The binder covered a broad, mostly helical surface of a centromere protein S-like protein from Euwallacea. Leucines, isoleucines and valines made up much of that surface, with aromatic and charged residues among them and short loops linking the helices. The binder itself was a 93-residue miniprotein with four helices.

The target, possibly one domain of a larger protein: MNTEHFEQDVRQHISSCSKEISNEVGNYLGMTFDPKALDLIAELIYKKLSVYGADLEAFQKHSKRSTINTDDVKLLVRRNESLTKMVNEKIQSLENKGPSEIKEKIKAVTQ

The starting binder: MTEEEFEEEVKKESEEAKEFAKENGVEDDAIELLMEVMEKSAKEIAKDLEKNEEFKKNFSSEKMKKRALKLLAKKLKNFMSRIVVLIYKILKN

Modelled complex:
Amino acid sequence: MNTEHFEQDVRQHISSCSKEISNEVGNYLGMTFDPKALDLIAELIYKKLSVYGADLEAFQKHSKRSTINTDDVKLLVRRNESLTKMVNEKIQSLENKGPSEIKEKIKAVTQ
Amino acid sequence: MTEEEFEEEVKKESEEAKEFAKENGVEDDAIELLMEVMEKSAKEIAKDLEKNEEFKKNFSSEKMKKRALKLLAKKLKNFMSRIVVLIYKILKN
């Protein structure tokens, strides 16, 4: 994959779509955003997603499965301390729930 | 378009984003976690926009600005969720 063309395509797609979404909100509210506001919104979205996507090649390298799981989401946000904290708390909550689910499955099988 | 109709559109877009994720191999727990991550990310963008002078110039009232930011964050959550899944799918192929 040519990384330069991929990033340019993603940036253009995000820019086009974000402006469409902003205009939808504007139409609903009966207003228009000036071009500089539209560009700013598109820039902020791209910057946020670029932080997540900085390790998208790492996703490819670390993925051993055909599915995306919570470990992949943790990797996605690893450069953001606030999001990492939130994700780790949610994953730990899911892991505490998981032992109970395993116990229920074993119970069903032995009966 | 009414507020109820707008909210139904946002809800439909959220369900479509989740279905897109599921169709592309995202496990159920990961879908929910991803949507929460993108919701927080969209709210962070809204906070950055709220204090930006170039963005603020588009509004004559604080009430309209806050309303616009709230609606924008709701739609952006769904969009960003879809984009991240799309990017991941492309890289896996």

Every structure and every verdict on binding here came from computation, not measurement. In each round, a script edited the binder, and the result was compared with the baseline, the best design so far. Edits were carried forward only when the design improved on it.

## Round 1: Glu3→Arg and Ile45→Leu

Relative to the baseline, Glu3→Arg and Ile45→Leu made a predicted equivalent binder. In the first helix, Arg3 only grazed the target's Tyr28, where Glu3 had made a backbone hydrogen bond. In the second, Leu45 kept hold of the target's Leu44 and Ile45 but lost its Lys48. Trading one branched hydrocarbon for another plausibly preserved what mattered.

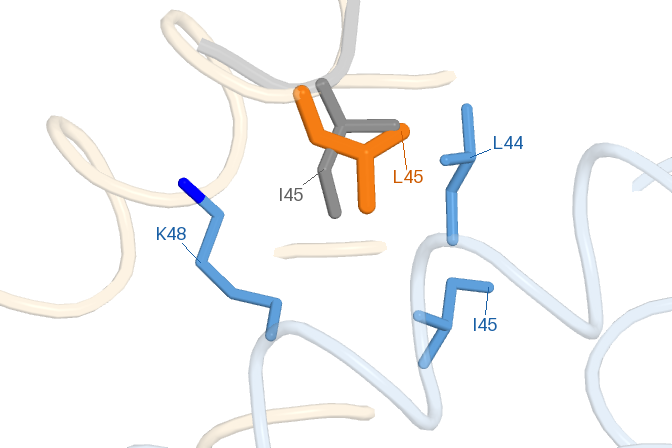
Ile45→Leu beside the target's Leu44, Ile45 and Lys48, with the old side chain in gray, the new one in orange and target residues in blue. Throughout, dashed lines are the polar contacts of just the one model drawn; the discussion ignores those that don't recur across predictions.

## Round 2: Leu71→Met

The model suggested that Leu71→Met did not affect recognition of the target. Both side chains reached from the fourth helix to the target's Val25, Tyr28 and Leu29. Methionine is more flexible than leucine but similarly greasy, which seemed to be enough for this patch.

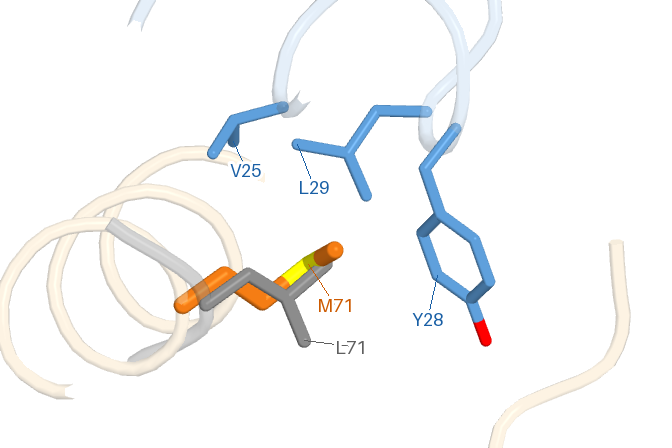
Leu71→Met with the target's Val25, Tyr28 and Leu29.

## Round 3: Asn24→Trp

In the Asn24→Trp variant, predicted binding was about as strong as in the baseline. Neither side chain at this first-helix position made lasting contact with the target, so the large ring apparently had nothing to work with.

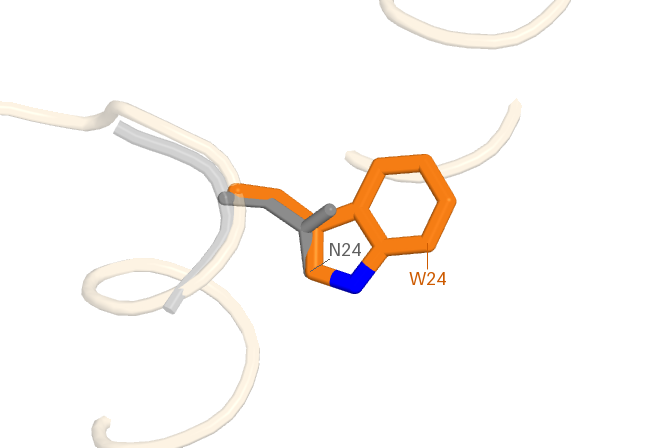
Asn24→Trp, with no target residue near enough to draw.

## Round 4: Glu54→Ile

Once Glu54→Ile was made, the binder was expected to grip about as tightly as the baseline. In the third helix, Glu54 had rested on the target's Lys36, close to the like charge of its Asp34. Isoleucine removed that pairing, kept Lys36 and added the target's Leu40. This looked like sensible chemistry, and the contacts did not explain why it brought no gain.

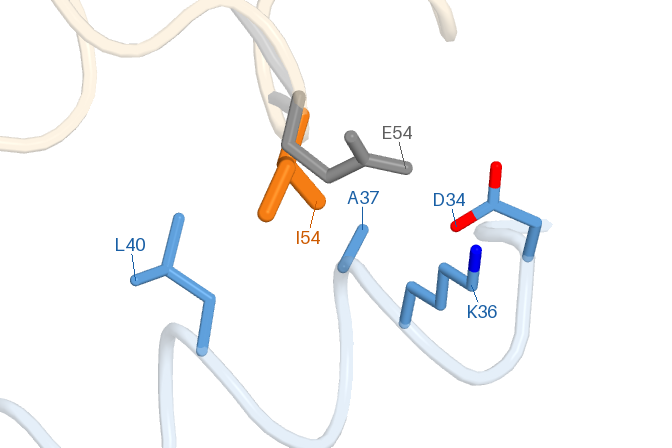
Glu54→Ile near the target's Asp34, Lys36, Ala37 and Leu40.

## Round 5: Lys40→Tyr and Leu76→Phe

Compared with the baseline, Lys40→Tyr and Leu76→Phe gave a better predicted binder, and both were carried forward. In the second helix, Lys40 had touched only the target's Leu83, whereas tyrosine also covered its Ser82 and Met86. In the fourth, Phe76 kept the target's Ile21 and Ile45 and reached its Ile41, which the binder's Leu72 gave up as it shifted toward the target's Ser22 and Val25.

Both rings probably covered hydrophobic surface more fully, but their contributions could not be separated.

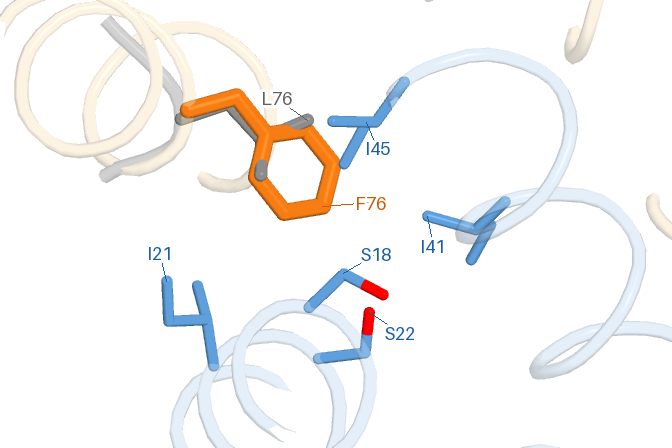
Leu76→Phe among the target's Ser18, Ile21, Ser22, Ile41 and Ile45.

## Round 6: Ser41→Asp

According to the model, Ser41→Asp enhanced recognition of the target, and it joined the baseline. Serine, in the second helix, had hydrogen-bonded to the target's Tyr52. Aspartate kept that bond, packed against both Tyr52 and the target's Lys48, and formed a salt bridge with the lysine.

The binder's Glu44 lost its own bridge to Lys48 in exchange. Position 41 was probably the better place for that negative charge, since one short carboxylate could serve two partners there.

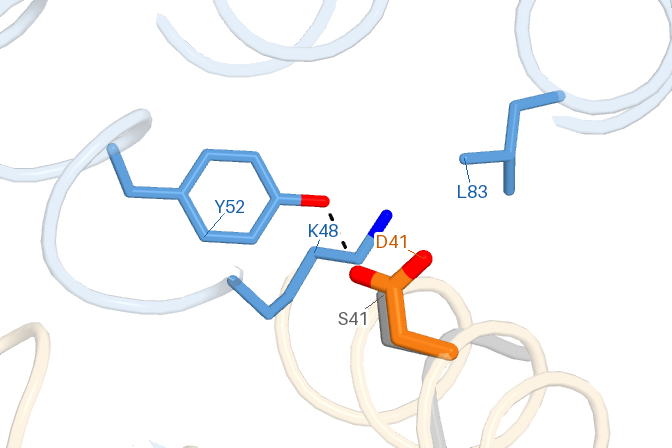
Ser41→Asp with the target's Lys48, Tyr52 and Leu83.

## Round 7: Glu27→Val and Leu71→Met

With Glu27→Val and Leu71→Met, predicted binding was weaker than in the baseline. Val27, in the loop after the first helix, retained the backbone hydrogen bond to the target's Ile68 and contact with its Asn69, but lost glutamate's hydrogen bond and packing with the target's Thr67.

Met71 kept leucine's partners and had been neutral alone on an earlier baseline. That made valine the likelier cause, perhaps because a short, nonpolar side chain suited this polar loop poorly.

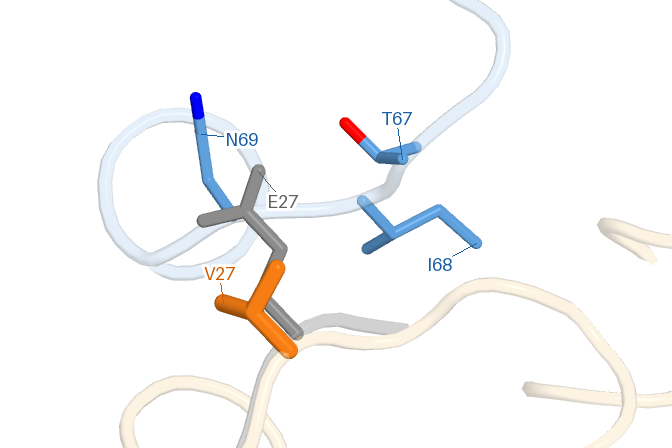
Glu27→Val beside the target's Thr67, Ile68 and Asn69.

## Round 8: Lys57→Asn

After Lys57→Asn, the modelled grip was about as tight as the baseline's. Neither residue at this third-helix position steadily touched the target. The binder's Glu54 no longer sat close to the target's Asp34, but as in round 4, relieving that like-charge pairing brought no evident benefit.

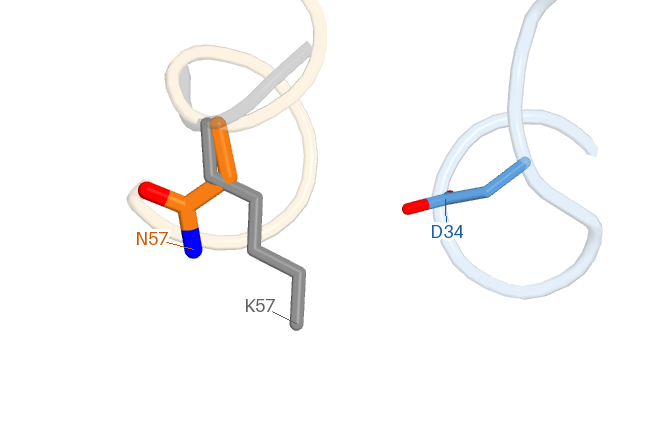
Lys57→Asn with the target's Asp34.

## Round 9: Leu33→Gln and Phe59→Glu

Against the baseline, Leu33→Gln and Phe59→Glu made a poorer predicted binder. From the second helix, Leu33 had nestled among the target's Thr70, Val73, Val87, Lys90 and Ile91. Glutamine held only Thr70 and Val73. In the loop before the fourth helix, Phe59 had lain against the target's Met31 and Phe33, and glutamate made no lasting contact.

The binder's Ser60 and Ala68 picked up Met31, apparently without compensating. Either polar replacement could have cost hydrophobic burial.

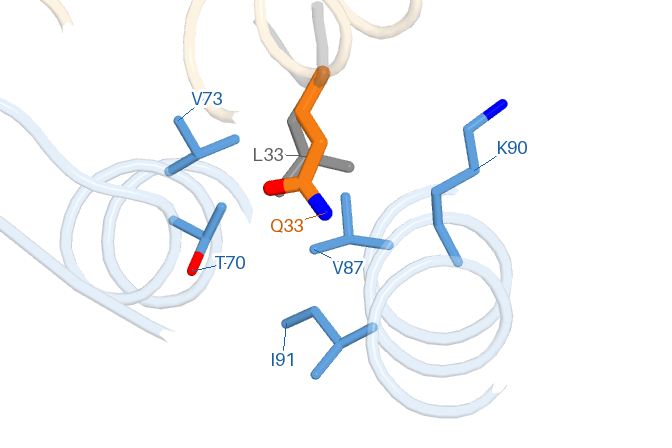
Leu33→Gln among the target's Thr70, Val73, Val87, Lys90 and Ile91.

## Round 10: Ala30→Ile and Lys92→Phe

The model indicated that Ala30→Ile and Lys92→Phe left recognition essentially unchanged. In the second helix, Ile30 met the same target residues as alanine: Ile68, Asn69 and Thr70. Near the binder's end, Phe92 kept the target's Gln60 and added its Ser66.

The binder's Gly25 and Glu27 lost their original hydrogen bonds to the target loop, while Gly25 found a new one to the target's Thr67. Gains may have offset losses, but this cautioned against blaming round 7 on a single hydrogen bond.

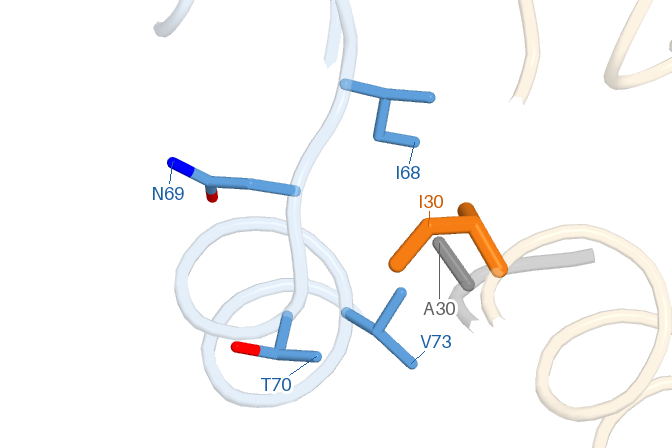
Ala30→Ile with the target's Ile68, Asn69, Thr70 and Val73.

## Round 11: Phe79→Asp

In the Phe79→Asp variant, the computed strength of binding was similar to the baseline's. From the fourth helix, phenylalanine had covered the target's Ile14, Cys17, Ile21 and Ile45, while aspartate touched only Ile21. Putting a charge against such a greasy patch would ordinarily be costly, and the contacts offered no explanation for the tolerance.

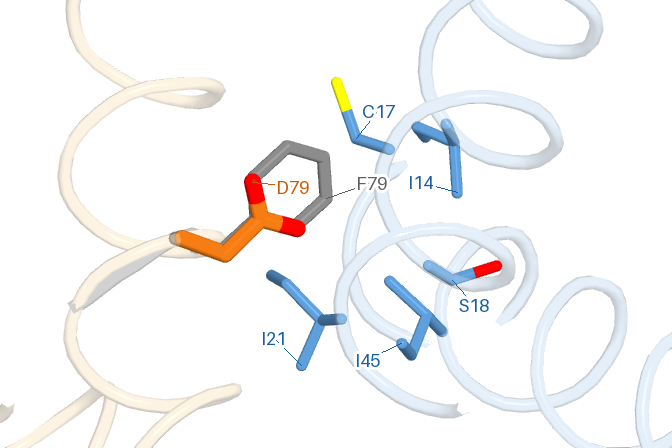
Phe79→Asp facing the target's Ile14, Cys17, Ser18, Ile21 and Ile45.

## Round 12: Ala30→Gly and Glu36→Asp

Once Ala30→Gly and Glu36→Asp were in place, the binder was predicted to hold on about as tightly as the baseline. Gly30 gave up alanine's packing and merely brushed the target's Asn69, Thr70 and Val73. Farther along the second helix, Asp36 stopped packing against the target's Lys90 but preserved the salt bridge. Together with round 10, this suggested that position 30 was undemanding about size.

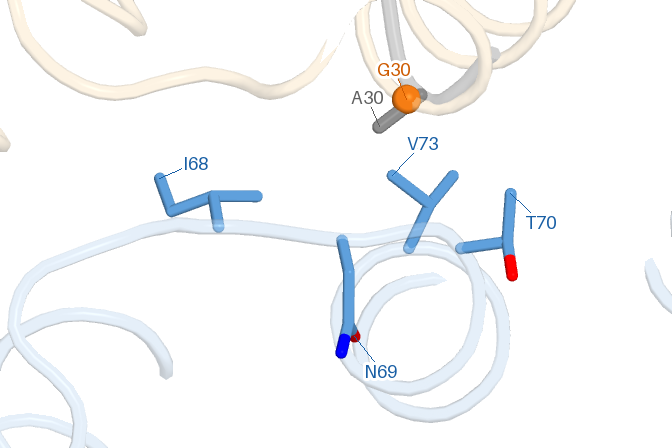
Ala30→Gly near the target's Ile68, Asn69, Thr70 and Val73.

## Round 13: Thr2→Leu and Lys92→Tyr

Relative to the baseline, Thr2→Leu and Lys92→Tyr yielded a poorer binder in the prediction. At the start of the chain, leucine skimmed the target's Tyr28 just as threonine had. Tyr92 kept the target's Gln60 and added its Ser63. These contacts did not account for the decline, particularly as a similar ring at position 92 had been tolerated in round 10.

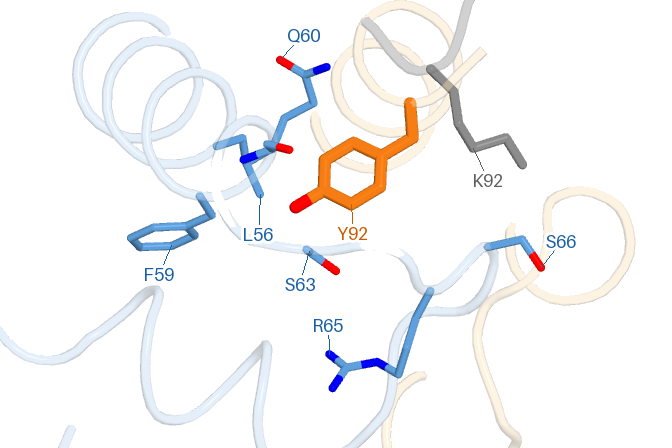
Lys92→Tyr near the target's Leu56, Phe59, Gln60, Ser63, Arg65 and Ser66.

## Round 14: Asp41→Ile and Phe76→His

The model suggested that Asp41→Ile and Phe76→His hindered recognition. Isoleucine lay against the target's Lys48, Tyr52 and Leu83 but could form neither aspartate's salt bridge nor its hydrogen bond, and the binder's Glu44 reclaimed Lys48. His76 kept the target's Ile21 and Ile45 and hydrogen-bonded to its Ser18, but lost its Ile41.

A polar site had become greasy and a greasy site more polar. Both mismatches were plausible causes, and neither was tested alone.

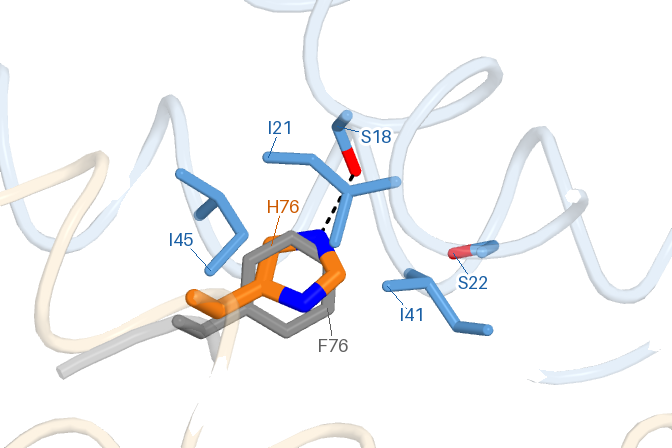
Phe76→His among the target's Ser18, Ile21, Ser22, Ile41 and Ile45.

## Round 15: Ile83→Met and Tyr88→Trp

With Ile83→Met and Tyr88→Trp, predicted binding was stronger than in the baseline, and both fourth-helix edits were kept. Met83 touched the target's Ile14 and Leu49, as isoleucine had. Trp88 retained tyrosine's contacts with the target's Leu56 and Ile68, extended to its Glu57 and hydrogen-bonded to its Gln60.

Tryptophan's broad ring and hydrogen-bond donor seemed suited to this mixed surface. However, the binder's Val37, Phe79 and Val84 also gained contacts, and the credit belonged to the pair of edits.

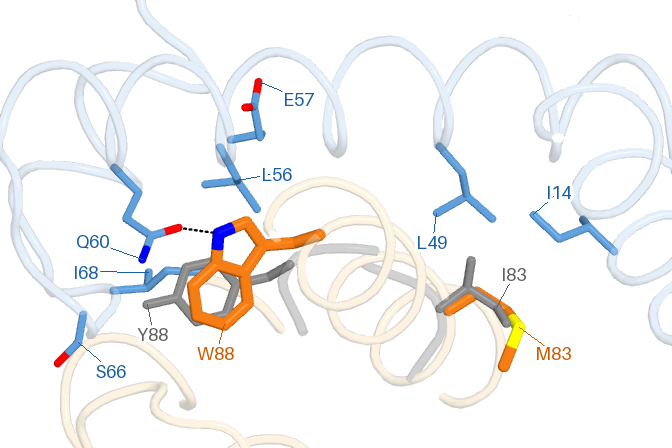
Tyr88→Trp and Ile83→Met with the target's Ile14, Leu49, Leu56, Glu57, Gln60, Ser66 and Ile68.

## Round 16: Asn52→Met and Lys75→Val

After Asn52→Met and Lys75→Val, the expected grip was about as tight as the baseline's. In the loop after the second helix, Met52 kept the target's Leu40 and added its Leu44. In the fourth helix, Val75 traded contact with the target's Ile21 and a salt bridge to its Glu24 for packing against its Val25. Either the bridge mattered little or the new packing made up for it.

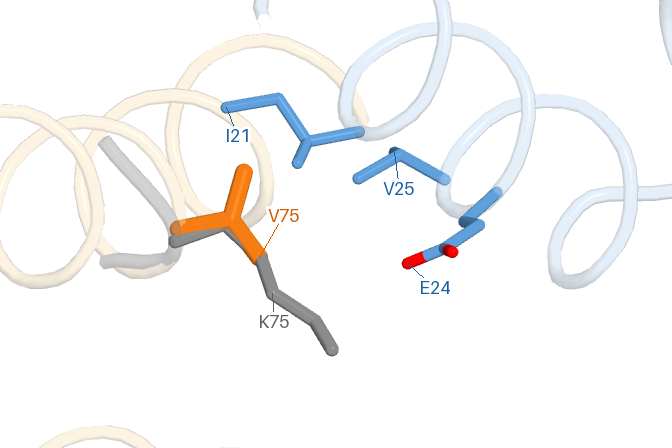
Lys75→Val beside the target's Ile21, Glu24 and Val25.

## Round 17: Val84→Ala and Lys92→Pro

Compared with the baseline, Val84→Ala and Lys92→Pro made a poorer predicted binder. Valine had fitted against the target's Leu49 and Tyr52, whereas alanine scarcely reached its Leu49 and Leu56. Pro92 retained only a glancing contact with the target's Gln60. The smaller side chain may have left a gap, and proline may have disturbed the end of the fourth helix.

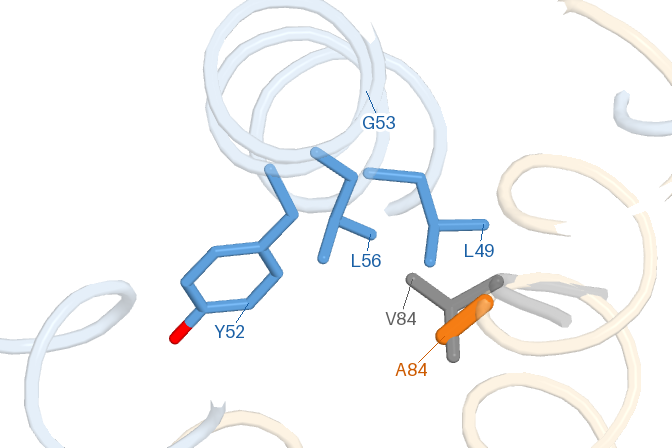
Val84→Ala facing the target's Leu49, Tyr52, Gly53 and Leu56.

## Round 18: Asn52→Glu and Met80→Leu

In the model, Asn52→Glu and Met80→Leu impaired recognition. Glu52 touched the target's Leu40 as asparagine had, but brought a charge to that nonpolar spot. In the fourth helix, Leu80 kept the target's Leu49 and exchanged its Lys48 for its Ile45.

The binder's Val37, Phe79 and Val84 lost the contacts gained in round 15. Branched leucine perhaps fitted less well than flexible methionine, though the new charge could equally have been responsible.

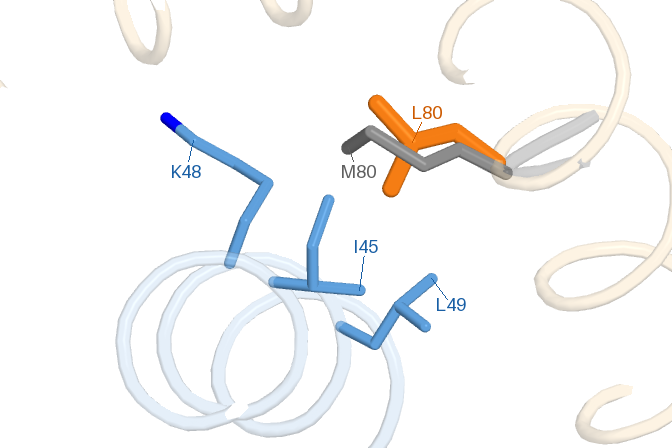
Met80→Leu with the target's Ile45, Lys48 and Leu49.

## Round 19: Val26→Tyr and Lys92→Arg

In the variant carrying Val26→Tyr and Lys92→Arg, predicted binding was weaker than in the baseline. In the binder's loop, Tyr26 touched the target's Ile68, like valine before it. Arg92 kept the target's Gln60 and added a hydrogen bond to its Ser66 backbone.

Meanwhile, the binder's Ala30 lost the target's Ile68 and Thr70, and the binder's Val37 lost the target's Tyr52. The bulkier loop residue may have nudged the second helix, but neither edit was isolated.

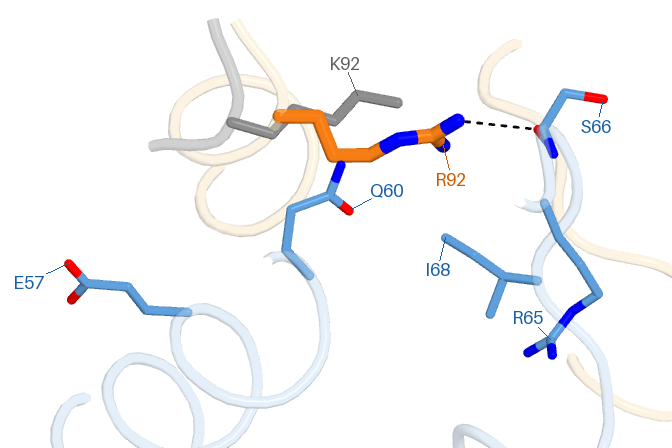
Lys92→Arg near the target's Glu57, Gln60, Arg65, Ser66 and Ile68.

## What this target wants

The best design came from round 15 and carried Lys40→Tyr, Ser41→Asp, Leu76→Phe, Ile83→Met and Tyr88→Trp. It was predicted to bind far better than the starting design, and its interface was modelled with confidence.

Its sequence: MTEEEFEEEVKKESEEAKEFAKENGVEDDAIELLMEVMEYDAKEIAKDLEKNEEFKKNFSSEKMKKRALKLLAKKFKNFMSRMVVLIWKILKN

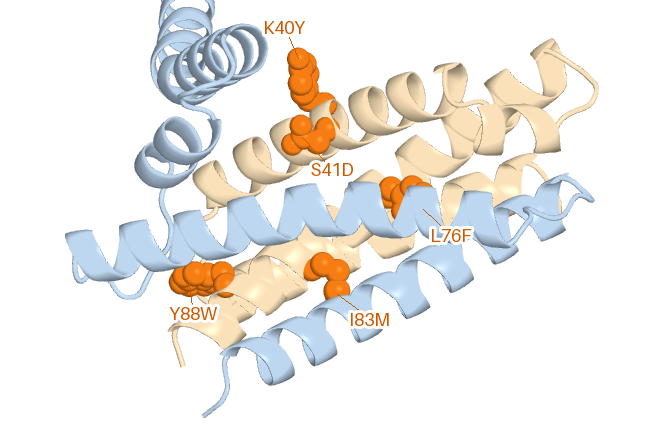
The final complex, with the target in pale blue, the binder in pale orange and side chains that differ from the start as orange spheres.

The predictions favored broad hydrophobic coverage from the binder's second and fourth helices. That meant Leu33 against the target's Val73, Val87 and Ile91, Phe76 among its Ile21, Ile41 and Ile45, and Met80, Met83 and Val84 around its Leu49. They also favored aromatic rings on the binder: Tyr40 over the target's Leu83, Phe59 by its Met31 and Phe33, and Trp88 between its Leu56, Gln60 and Ile68. Most of this evidence came from paired edits.

The clearest single preference was for the binder's Asp41, a short acid engaging the target's Lys48 and Tyr52 together. The binder's Glu27, alongside the target's Thr67, also appeared worth keeping.

The predictions argued for avoiding polar replacements at binder positions 33, 59 and 76, a greasy residue at 27 or 41, and a smaller one at 84, although each came with a second edit. Changes at 92 never accompanied a gain. Binder positions 24, 30, 54, 57, 71 and, surprisingly, 79 tolerated the substitutions tried, so a contact gained or lost did not by itself mean a change in predicted binding.